Side-chain replacements in an antibody Fv directed at UPF0102 protein COB30_12190

The binder covers a surface of the bacterial UPF0102 protein COB30_12190 made up of one face of a helix, a neighbouring hydrophobic strand, a lysine-bearing loop and the C-terminal tail. All structures and effects on binding described here are computed, not measured.

Target sequence: MVSPKKISGDLAEDAACTYLQSQGLMLIERNYLCKCGEIDLVMRQADCTVFVEVRFRKHSHYGSAAETVDWRKQKKLLATAARYLQQHSRAAKGPCRFDVMALSLKTPTRQNPEYHIDWIMDAFQA

Starting Fv: VH: QVQLQQPGTELVNPGASLKMSCKTSGYTFANYFMHWVKQTPGQGLEWIGAINPKNGETSYSQKFKGKATLTTDTSSSTAYMQLSSLTSEDSAVYYCARVQLLSLLYWGQGTSVTVSS VL: QIVLTQSPSSLAVSVGEKVTLSCKSSQSLFDDDTDLNYFAWYQQKSGRSPKLLLHWVGIPASGVPDRFTGSGSGTDFTLTISSVKAEDLAVYYCQQFLESPYTFGGGTKLEIK

This is the structural model for those sequences.
């Protein structure tokens, strides 16, 4: 039996993945993990490798600072992406970017939550 | 496509100040640090510093503190470097460069600065 | 600050030859937290700005030909050009981005006979 937090996170990640696929991106890998961190979704758009951070908030009311990936987290994500590219030479030869998918609940339903999706393309490379 | 445009040459008098520009296009300016690099025949490539356009935060090499000042104008997607109290040792080519995965992927064509005696 | 020492300072080779360029760092560029080396190579042709060749040791920048490979870890790094072309005439610089101030090596000038 999975925890309620695990189920909520999985549902948000599924919704983000489905949305990005509807926009023409191809899923390569989910939950890439290495010593330095984790990338939620690795996608491809044409020859570009797109590393996706999925953010989920239960509350619709929050400040823009809560949506921002801070420098320390960005540094870890950048290092994780570099590790991925070292292991995937074909992806390394093309461009890459980081996107943020900020999801929040619109109106909860019992079985099929609806999300407000804010897709922030090319969100950081600090 | 990403472009960084710099003025080609500047001839300046000793003791003056010079503010040079790095006009950018083809990407979201605020989302990437901008770095500045000095090149001289005898000293090679020297990192001057970097600026975060999102909040104006800067980092400088100790050698260039007090000499170089980095600023940005987000509304025009332009980074600036000001050099103060110019001497002949400041004669060099100065590059702006934008990061990708913490490396300097995109470079301007460089501004050649000559400080005349 | 971290000092990078490149060798040789210059060399001349014929088209088609294999070339190996060395860069040695005064401190390890390996970060235990990430298990990565914070190291890059740049190519600069006369009259032009530097161009990123390889970053994170061996990851090529977009559009960099397969003949350019990078290796090494810690303090010792190598750029290899498997079969030199005339267009590879340039100065090659190494760089560390582990800690501020970021620093470059003195360069290796590659000439084509």
């Amino acid at each position: 039996m999975v925890s309620p937090k695990k189920i909520s996170g999985d549902l948000a990640e599924d919704a983000a993945c489905t949305y990005l696929q509807s926009q023409g991106l191809m899923l390569i890998e989910r939950n890439y993990l290495c010593k330095c961190g984790e990338i939620d979704l690795v996608m491809r758009q044409a020859d570009c490798t797109v590393f996706v951070e999925v953010r989920f908030r239960k509350h619709s009311h929050y400040g823009s600072a809560a949506e921002t990936v801070d420098w320390r987290k960005q540094k870890k994500l950048l290092a994780t992406a570099a590790r991925y590219l070292q292991q995937h030479s074909r992806a390394a030869k093309g461009p890459c970017r980081f996107d943020v998918m900020a999801l929040s609940l619109k109106t909860p339903t019992r079985q099929n939550p609806e999300y407000h999706i804010d897709w922030i393309m090319d969100a950081f490379q600090a | 496509q990403v472009q960084l445009q710099q003025p080609g040459t500047e001839l300046v008098n000793p003791g003056a100040s010079l503010k040079m520009s790095c006009k950018t296009s083809g990407y979201t300016f605020a989302n990437y640090f901008m770095h500045w690099v000095k090149q001289t025949p005898g000293q090679g490539l020297e990192w001057i510093g970097a600026i975060n356009p999102k909040n104006g935060e800067t980092s400088y090499s100790q050698k260039f503190k007090g000499k170089a000042t980095l600023t940005t104008d987000t509304s025009s997607s332009t980074a600036y470097m000001q050099l103060s109290s110019l001497t002949s040792e400041d004669s060099a080519v100065y590059y702006c460069a934008r990061v990708q995965l913490l490396s300097l992927l995109y470079w301007g064509q460089g501004t050649s600065v000559t400080v005349s005696s | 600050q971290i000092v990078l020492t490149q060798s040789p300072s210059s060399l001349a080779v014929s088209v088609g030859e294999k070339v190996t360029l060395s860069c040695k760092s005064s401190q390890s560029l390996f970060d235990d937290d990430t298990d990565l080396n914070y190291f890059a190579w740049y190519q600069q042709k006369s009259g032009r700005s530097p161009k990123l060749l390889l970053h994170w040791v061996g990851i090529p920048a977009s559009g960099v030909p397969d003949r350019f490979t990078g290796s090494g870890s810690g303090t010792d790094f190598t750029l290899t050009i498997s079969s030199v072309k005339a267009e590879d005439l340039a100065v090659y610089y190494c760089q560390q981005f582990l800690e501020s101030p970021y620093t470059f090596g003195g360069g290796t000038k590659l000439e084509i006979k």

Binder residues carry the prefix H: (heavy chain) or L: (light chain), and target residues carry none. Numbering is sequential along each chain. Each round modifies the template, meaning the best design so far.

Round 1. The replacements are H:Leu101→Met and H:Leu102→Asp in CDR-H3, with L:Thr34→Ser in CDR-L1. H:Leu101 sits against Leu78, Cys96 and Phe98, H:Leu102 touches Leu78, and L:Thr34 contacts Cys36, Ala79 and Arg83. In this variant, interaction with the target is predicted to be disfavoured, and the starting design remains the template. H:Met101 shifts from Leu78 to Ala81 and Ala82, H:Asp102 hardly reaches the target, and L:Ser34 keeps only Cys36. Uncovering the hydrophobic Leu78 is a plausible cost.

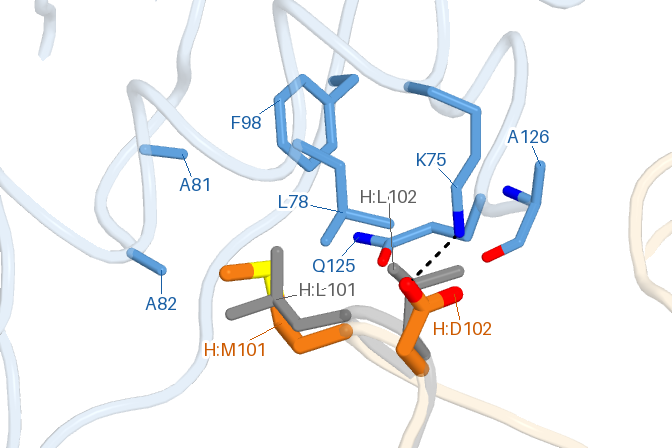
H:Leu101→Met and H:Leu102→Asp near Leu78, Ala82 and Phe98, with old side chains in gray, new ones in orange and target residues in blue. Only one of the repeated predictions is pictured each time, with dashes for its possible hydrogen bonds; only those that persist from model to model count as bonds in the text.

Round 2. H:Tyr32→His in CDR-H1 is paired with H:Leu102→Met. The tyrosine hydrogen-bonds to Asp122 and rests against Gln125, while the leucine touches only Leu78. In a word, the prediction is better, and the variant becomes the template. H:His32 preserves the Asp122 bond, and H:Met102 spans Leu78 and Ala126. Main-chain hydrogen bonds form from H:Met102 to Ala126 and from H:Phe33 to Gln125, although H:Gln100 loses its bond to Gln125. Closer pairing with the tail probably explains the gain.

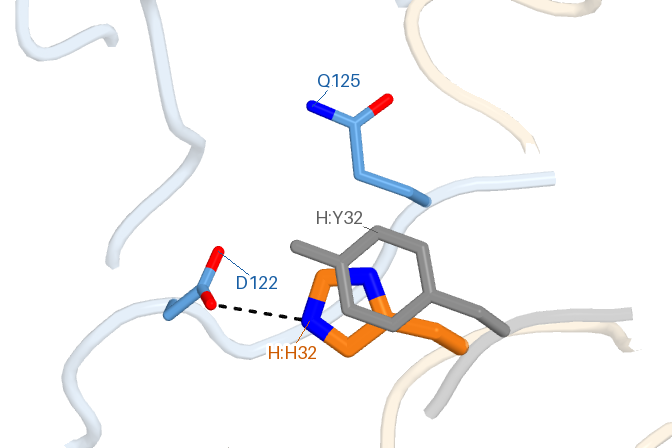
H:Tyr32→His beside Asp122 and Gln125.

Round 3. L:Leu36→Val and L:Ile59→Arg alter two residues facing the helix. The leucine lies on Ala79 and Arg83, and the CDR-L2 isoleucine on Ala82, Leu85 and Gln86. The binder carrying both is predicted to underperform the template by a wide margin and is set aside. No reliable binding arrangement emerges, so new contacts cannot be assigned. Shortening one hydrophobic side chain and putting a charge on the other may undermine packing along the helix.

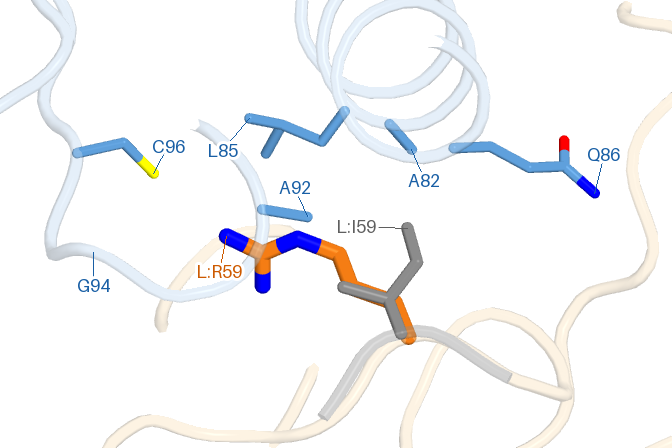
L:Ile59→Arg with Ala82, Leu85 and Gln86.

Round 4. L:Asp35→Trp accompanies L:Trp56→Leu. The aspartate forms a salt bridge with Lys35 and a backbone hydrogen bond to Arg83, while L:Trp56 covers Ala82 and bonds through its backbone to Gln86. Introducing the pair sharply decreases predicted affinity, and the template stands. The Fv cannot be placed with confidence. Added bulk near Lys35 or loss of the broad aromatic ring on the helix could be responsible.

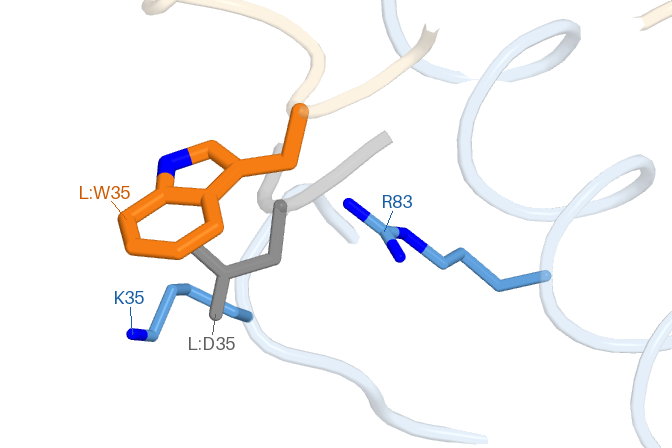
L:Asp35→Trp with Lys35 and Arg83.

Round 5. This round combines H:Asn31→Ser, H:Met102→Leu and L:Leu36→Val. The asparagine contacts Asp122, Ala123 and Gln125, the methionine Leu78 and Ala126, and the leucine Ala79 and Arg83. Binding is expected to be disfavoured, so none is retained. H:Ser31 still bonds to the Asp122 backbone, but main-chain bonds to Gln125 and Ala126 disappear, and L:Val36 only grazes the helix. These losses appear to outweigh a new salt bridge between L:Asp35 and Arg83.

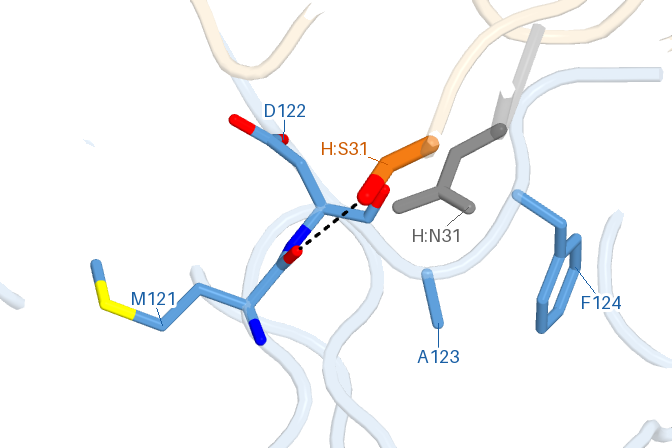
H:Asn31→Ser alongside the tail from Met121 to Phe124.

Round 6. L:Leu36→Glu and L:Trp56→Ile replace residues that together contact Ala79, Ala82, Arg83 and Gln86. The computed verdict is much worse, and the template is unchanged. The modelled complex is too uncertain to interpret. A carboxylate is probably a poor partner for the helix alanines, even with Arg83 nearby, and isoleucine offers less surface than tryptophan.

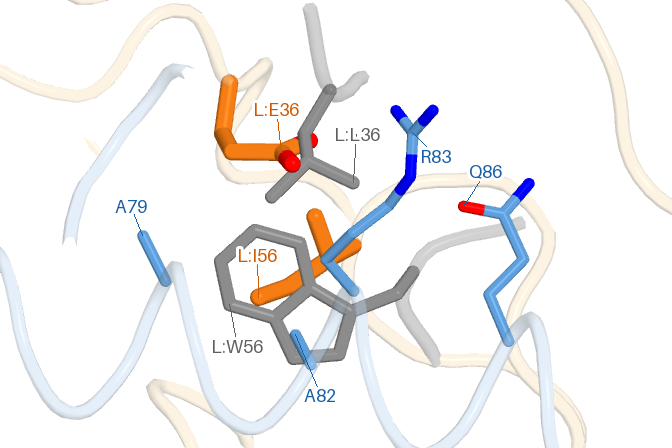
L:Leu36→Glu and L:Trp56→Ile with Ala79, Ala82, Arg83 and Gln86.

Round 7. The replacements are H:Asn31→Ser, H:His32→Tyr and L:Leu36→Met. Both heavy-chain residues contact Asp122 and Gln125, and the leucine rests on Ala79 and Arg83. The resulting binder outperforms the template in predicted binding and takes its place. L:Met36 leaves Ala79 but reaches Cys36, Ala82, Arg83 and Gln86, while L:Trp56 picks up Ala79. H:Ser31 and H:Tyr32 maintain the hydrogen bonds to the tail, and H:Lys54 adds one to the Ala123 backbone. The longer, flexible methionine may follow the helix better, although its contribution is not isolated.

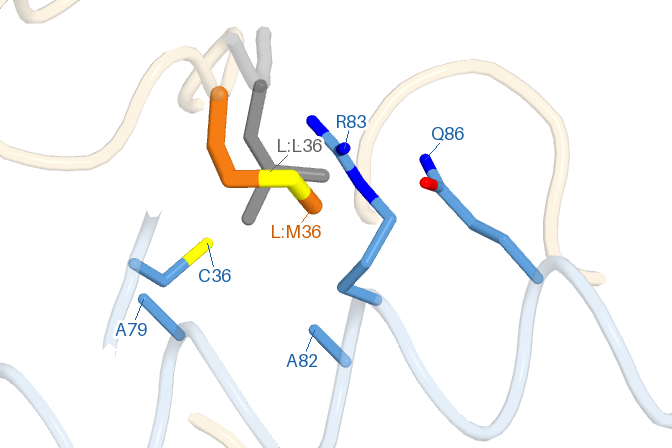
L:Leu36→Met among Cys36, Ala79, Ala82, Arg83 and Gln86.

Round 8. H:Phe33→Arg is combined with H:Leu101→Pro. The phenylalanine lies against Ala126, the leucine occupies the patch formed by Leu78, Cys96 and Phe98, and both bond to Gln125 through their backbones. Interaction is predicted to be strongly disfavoured, and the variant is dropped. H:Arg33 scarcely meets the tail. H:Pro101 gains a main-chain bond to Ala126 but gives up Leu78 and Phe98, suggesting that its compact ring cannot fill the patch.

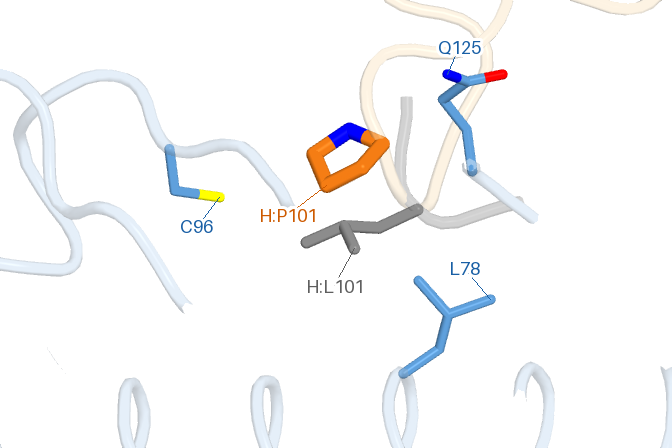
H:Leu101→Pro with Leu78, Cys96 and Gln125, the old binder superimposed on the new pose.

Round 9. H:Tyr32→Met, L:Thr34→Lys and L:Asp35→Glu are made together. The tyrosine bonds to Asp122, the threonine touches Cys36 and Ala79, and the aspartate pairs with Lys35. Put briefly, the prediction is worse, so the template stays. Both light-chain positions keep their contacts, whereas H:Met32 touches Asp122 without hydrogen-bonding to it, and H:Lys54 loses its bond to Ala123. Weaker polar anchoring of the tail is the likeliest reason.

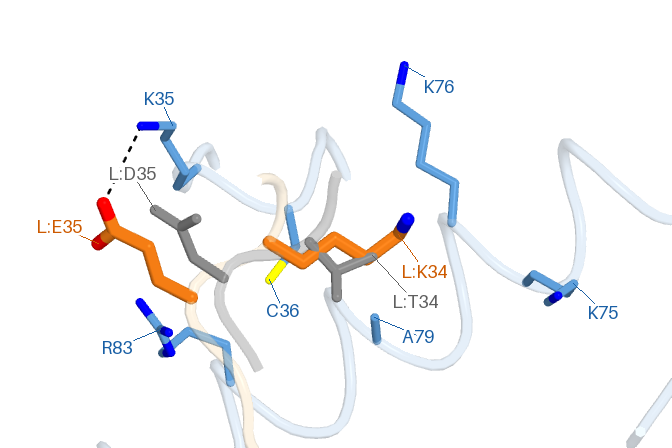
L:Thr34→Lys and L:Asp35→Glu near Lys35, Cys36, Ala79 and Arg83.

Round 10. H:Tyr32→Glu and H:Leu101→Ile change a hydrogen-bond partner of Asp122 and the residue seated on Leu78, Cys96 and Phe98. Introducing them greatly lowers modelled affinity, and neither is kept. H:Glu32 brings a negative charge close to Asp122. H:Ile101 touches Ala81 and Cys96 but loses Leu78, Phe98 and the backbone bond to Gln125. Charge repulsion and a poorly fitting β-branched side chain probably both contribute.

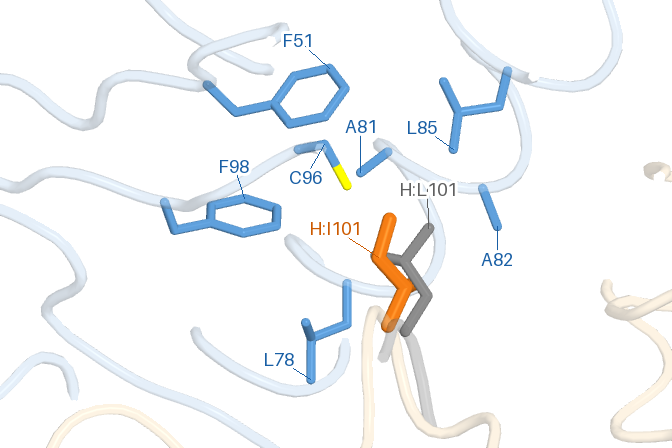
H:Leu101→Ile among Leu78, Ala81, Cys96 and Phe98.

Round 11. The replacements are H:Leu101→Phe, L:Thr34→Trp and L:Asp35→Gln. The original residues contact, respectively, the hydrophobic patch, Cys36 and Ala79, and Lys35 and Arg83. This binder is predicted to fall far short of the template and is discarded. No dependable pose is obtained, so the cause is uncertain. The two larger aromatic groups may crowd sites that accommodate leucine and threonine.

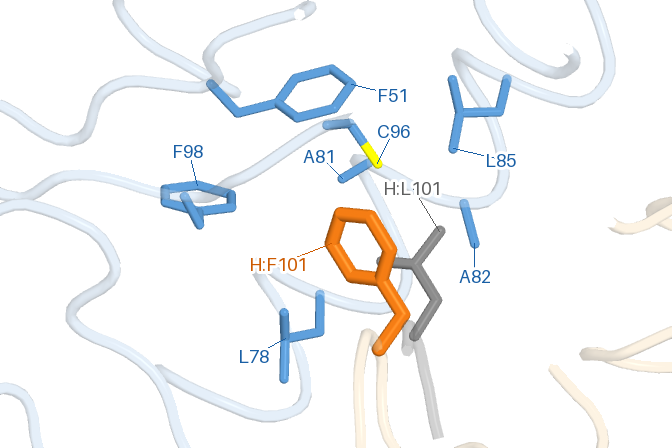
H:Leu101→Phe with Phe51, Leu78, Cys96 and Phe98.

Round 12. L:Thr34→Ser and L:Asp35→Gly trim the side chains that touch Cys36 and Ala79 and pair with Lys35. These replacements leave predicted affinity about the same, and the template is retained. L:Ser34 keeps only Cys36, and L:Gly35 has no salt bridge and little contact, while the backbone of L:Asp32 gains a hydrogen bond to Lys35. The salt bridge thus seems dispensable here, perhaps because the new bond compensates.

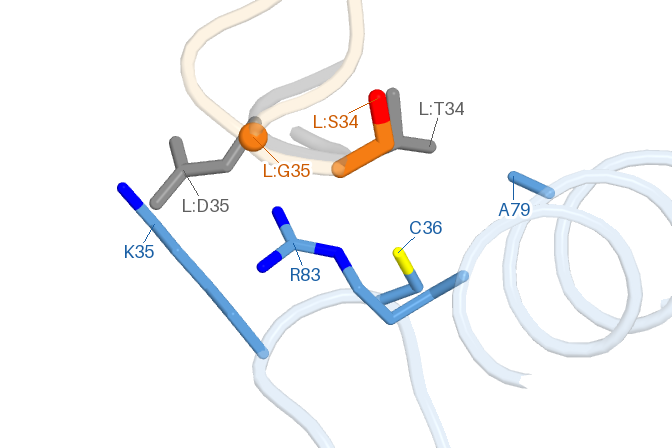
L:Thr34→Ser and L:Asp35→Gly with Lys35, Cys36, Ala79 and Arg83.

Round 13. H:Ser31→Asp is paired with L:Asp35→Lys. The serine bonds to the main chain of Asp122 and Gln125, and L:Asp35 engages Lys35 and Arg83. With these replacements, interaction is expected to be heavily disfavoured, and the template carries on. The position of the Fv is unresolved. Each new side chain would face a like charge, Asp122 in one case and Lys35 and Arg83 in the other, so repulsion is a reasonable inference.

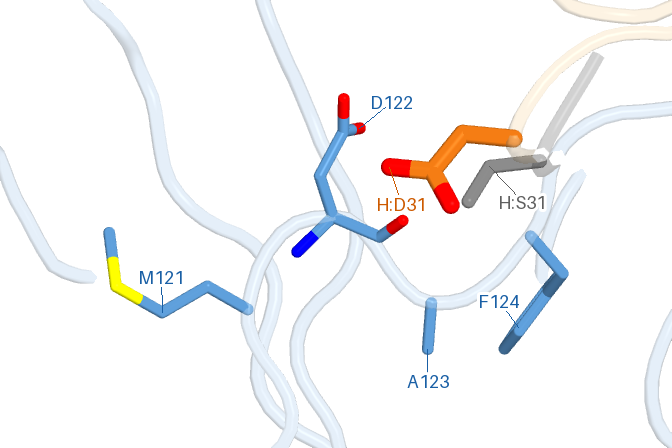
H:Ser31→Asp beside Met121 to Phe124, the variant superimposed on the earlier design's pose.

Round 14. H:Thr28→Lys in CDR-H1 accompanies L:Asp31→Ser in CDR-L1. The threonine touches and hydrogen-bonds to Asp122, whereas the aspartate has no consistent target contact. In a word, predicted binding is better, and both replacements are adopted. H:Lys28 bonds to the backbone of Met121, and L:Ser31 still has no regular partner. Lysine's reach and its positive charge near Asp122 may help, but the contacts neither fully explain the gain nor separate the two replacements.

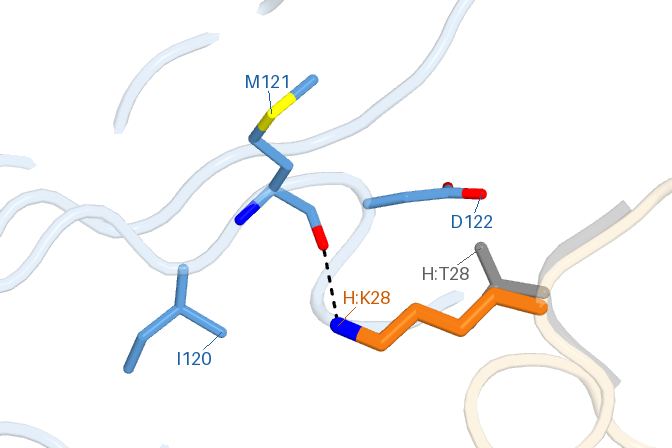
H:Thr28→Lys with Ile120, Met121 and Asp122.

The round 14 design is the best overall, with a confidently modelled interface and predicted binding far better than at the start. It carries H:Thr28→Lys, H:Asn31→Ser, H:Leu102→Met, L:Asp31→Ser and L:Leu36→Met.

Final Fv: VH: QVQLQQPGTELVNPGASLKMSCKTSGYKFASYFMHWVKQTPGQGLEWIGAINPKNGETSYSQKFKGKATLTTDTSSSTAYMQLSSLTSEDSAVYYCARVQLMSLLYWGQGTSVTVSS VL: QIVLTQSPSSLAVSVGEKVTLSCKSSQSLFSDDTDMNYFAWYQQKSGRSPKLLLHWVGIPASGVPDRFTGSGSGTDFTLTISSVKAEDLAVYYCQQFLESPYTFGGGTKLEIK

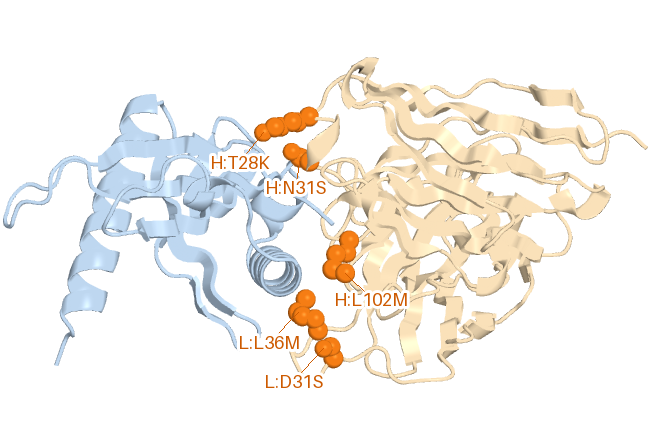
The final complex, with the target in pale blue, the binder in pale orange and side chains that differ from the start as orange spheres.

The predictions favour a binder that holds the hydrophobic patch, the tail and the helix together, although every round changes several residues and single-position preferences remain inferences. At the patch, they favour H:Leu101 against Leu78, Cys96 and Phe98, with H:Met102 linking Leu78 to the end of the tail. Along the tail, they favour main-chain hydrogen bonds from H:Ser31 and H:Phe33, a hydrogen-bonding ring such as tyrosine or histidine at H:32, and lysines at H:28 and H:54 that reach the target backbone. On the helix, they favour extended hydrophobic cover from L:Met36, L:Trp56 and L:Ile59, while L:34 and L:35 tolerate small residues.

The predictions argue against methionine, proline, isoleucine or phenylalanine at H:101, acidic residues at H:31, H:32 or H:102, arginine at H:33, and bulky or positive residues at L:34 and L:35. They likewise disfavour smaller or charged substitutes for the three hydrophobic residues on the helix.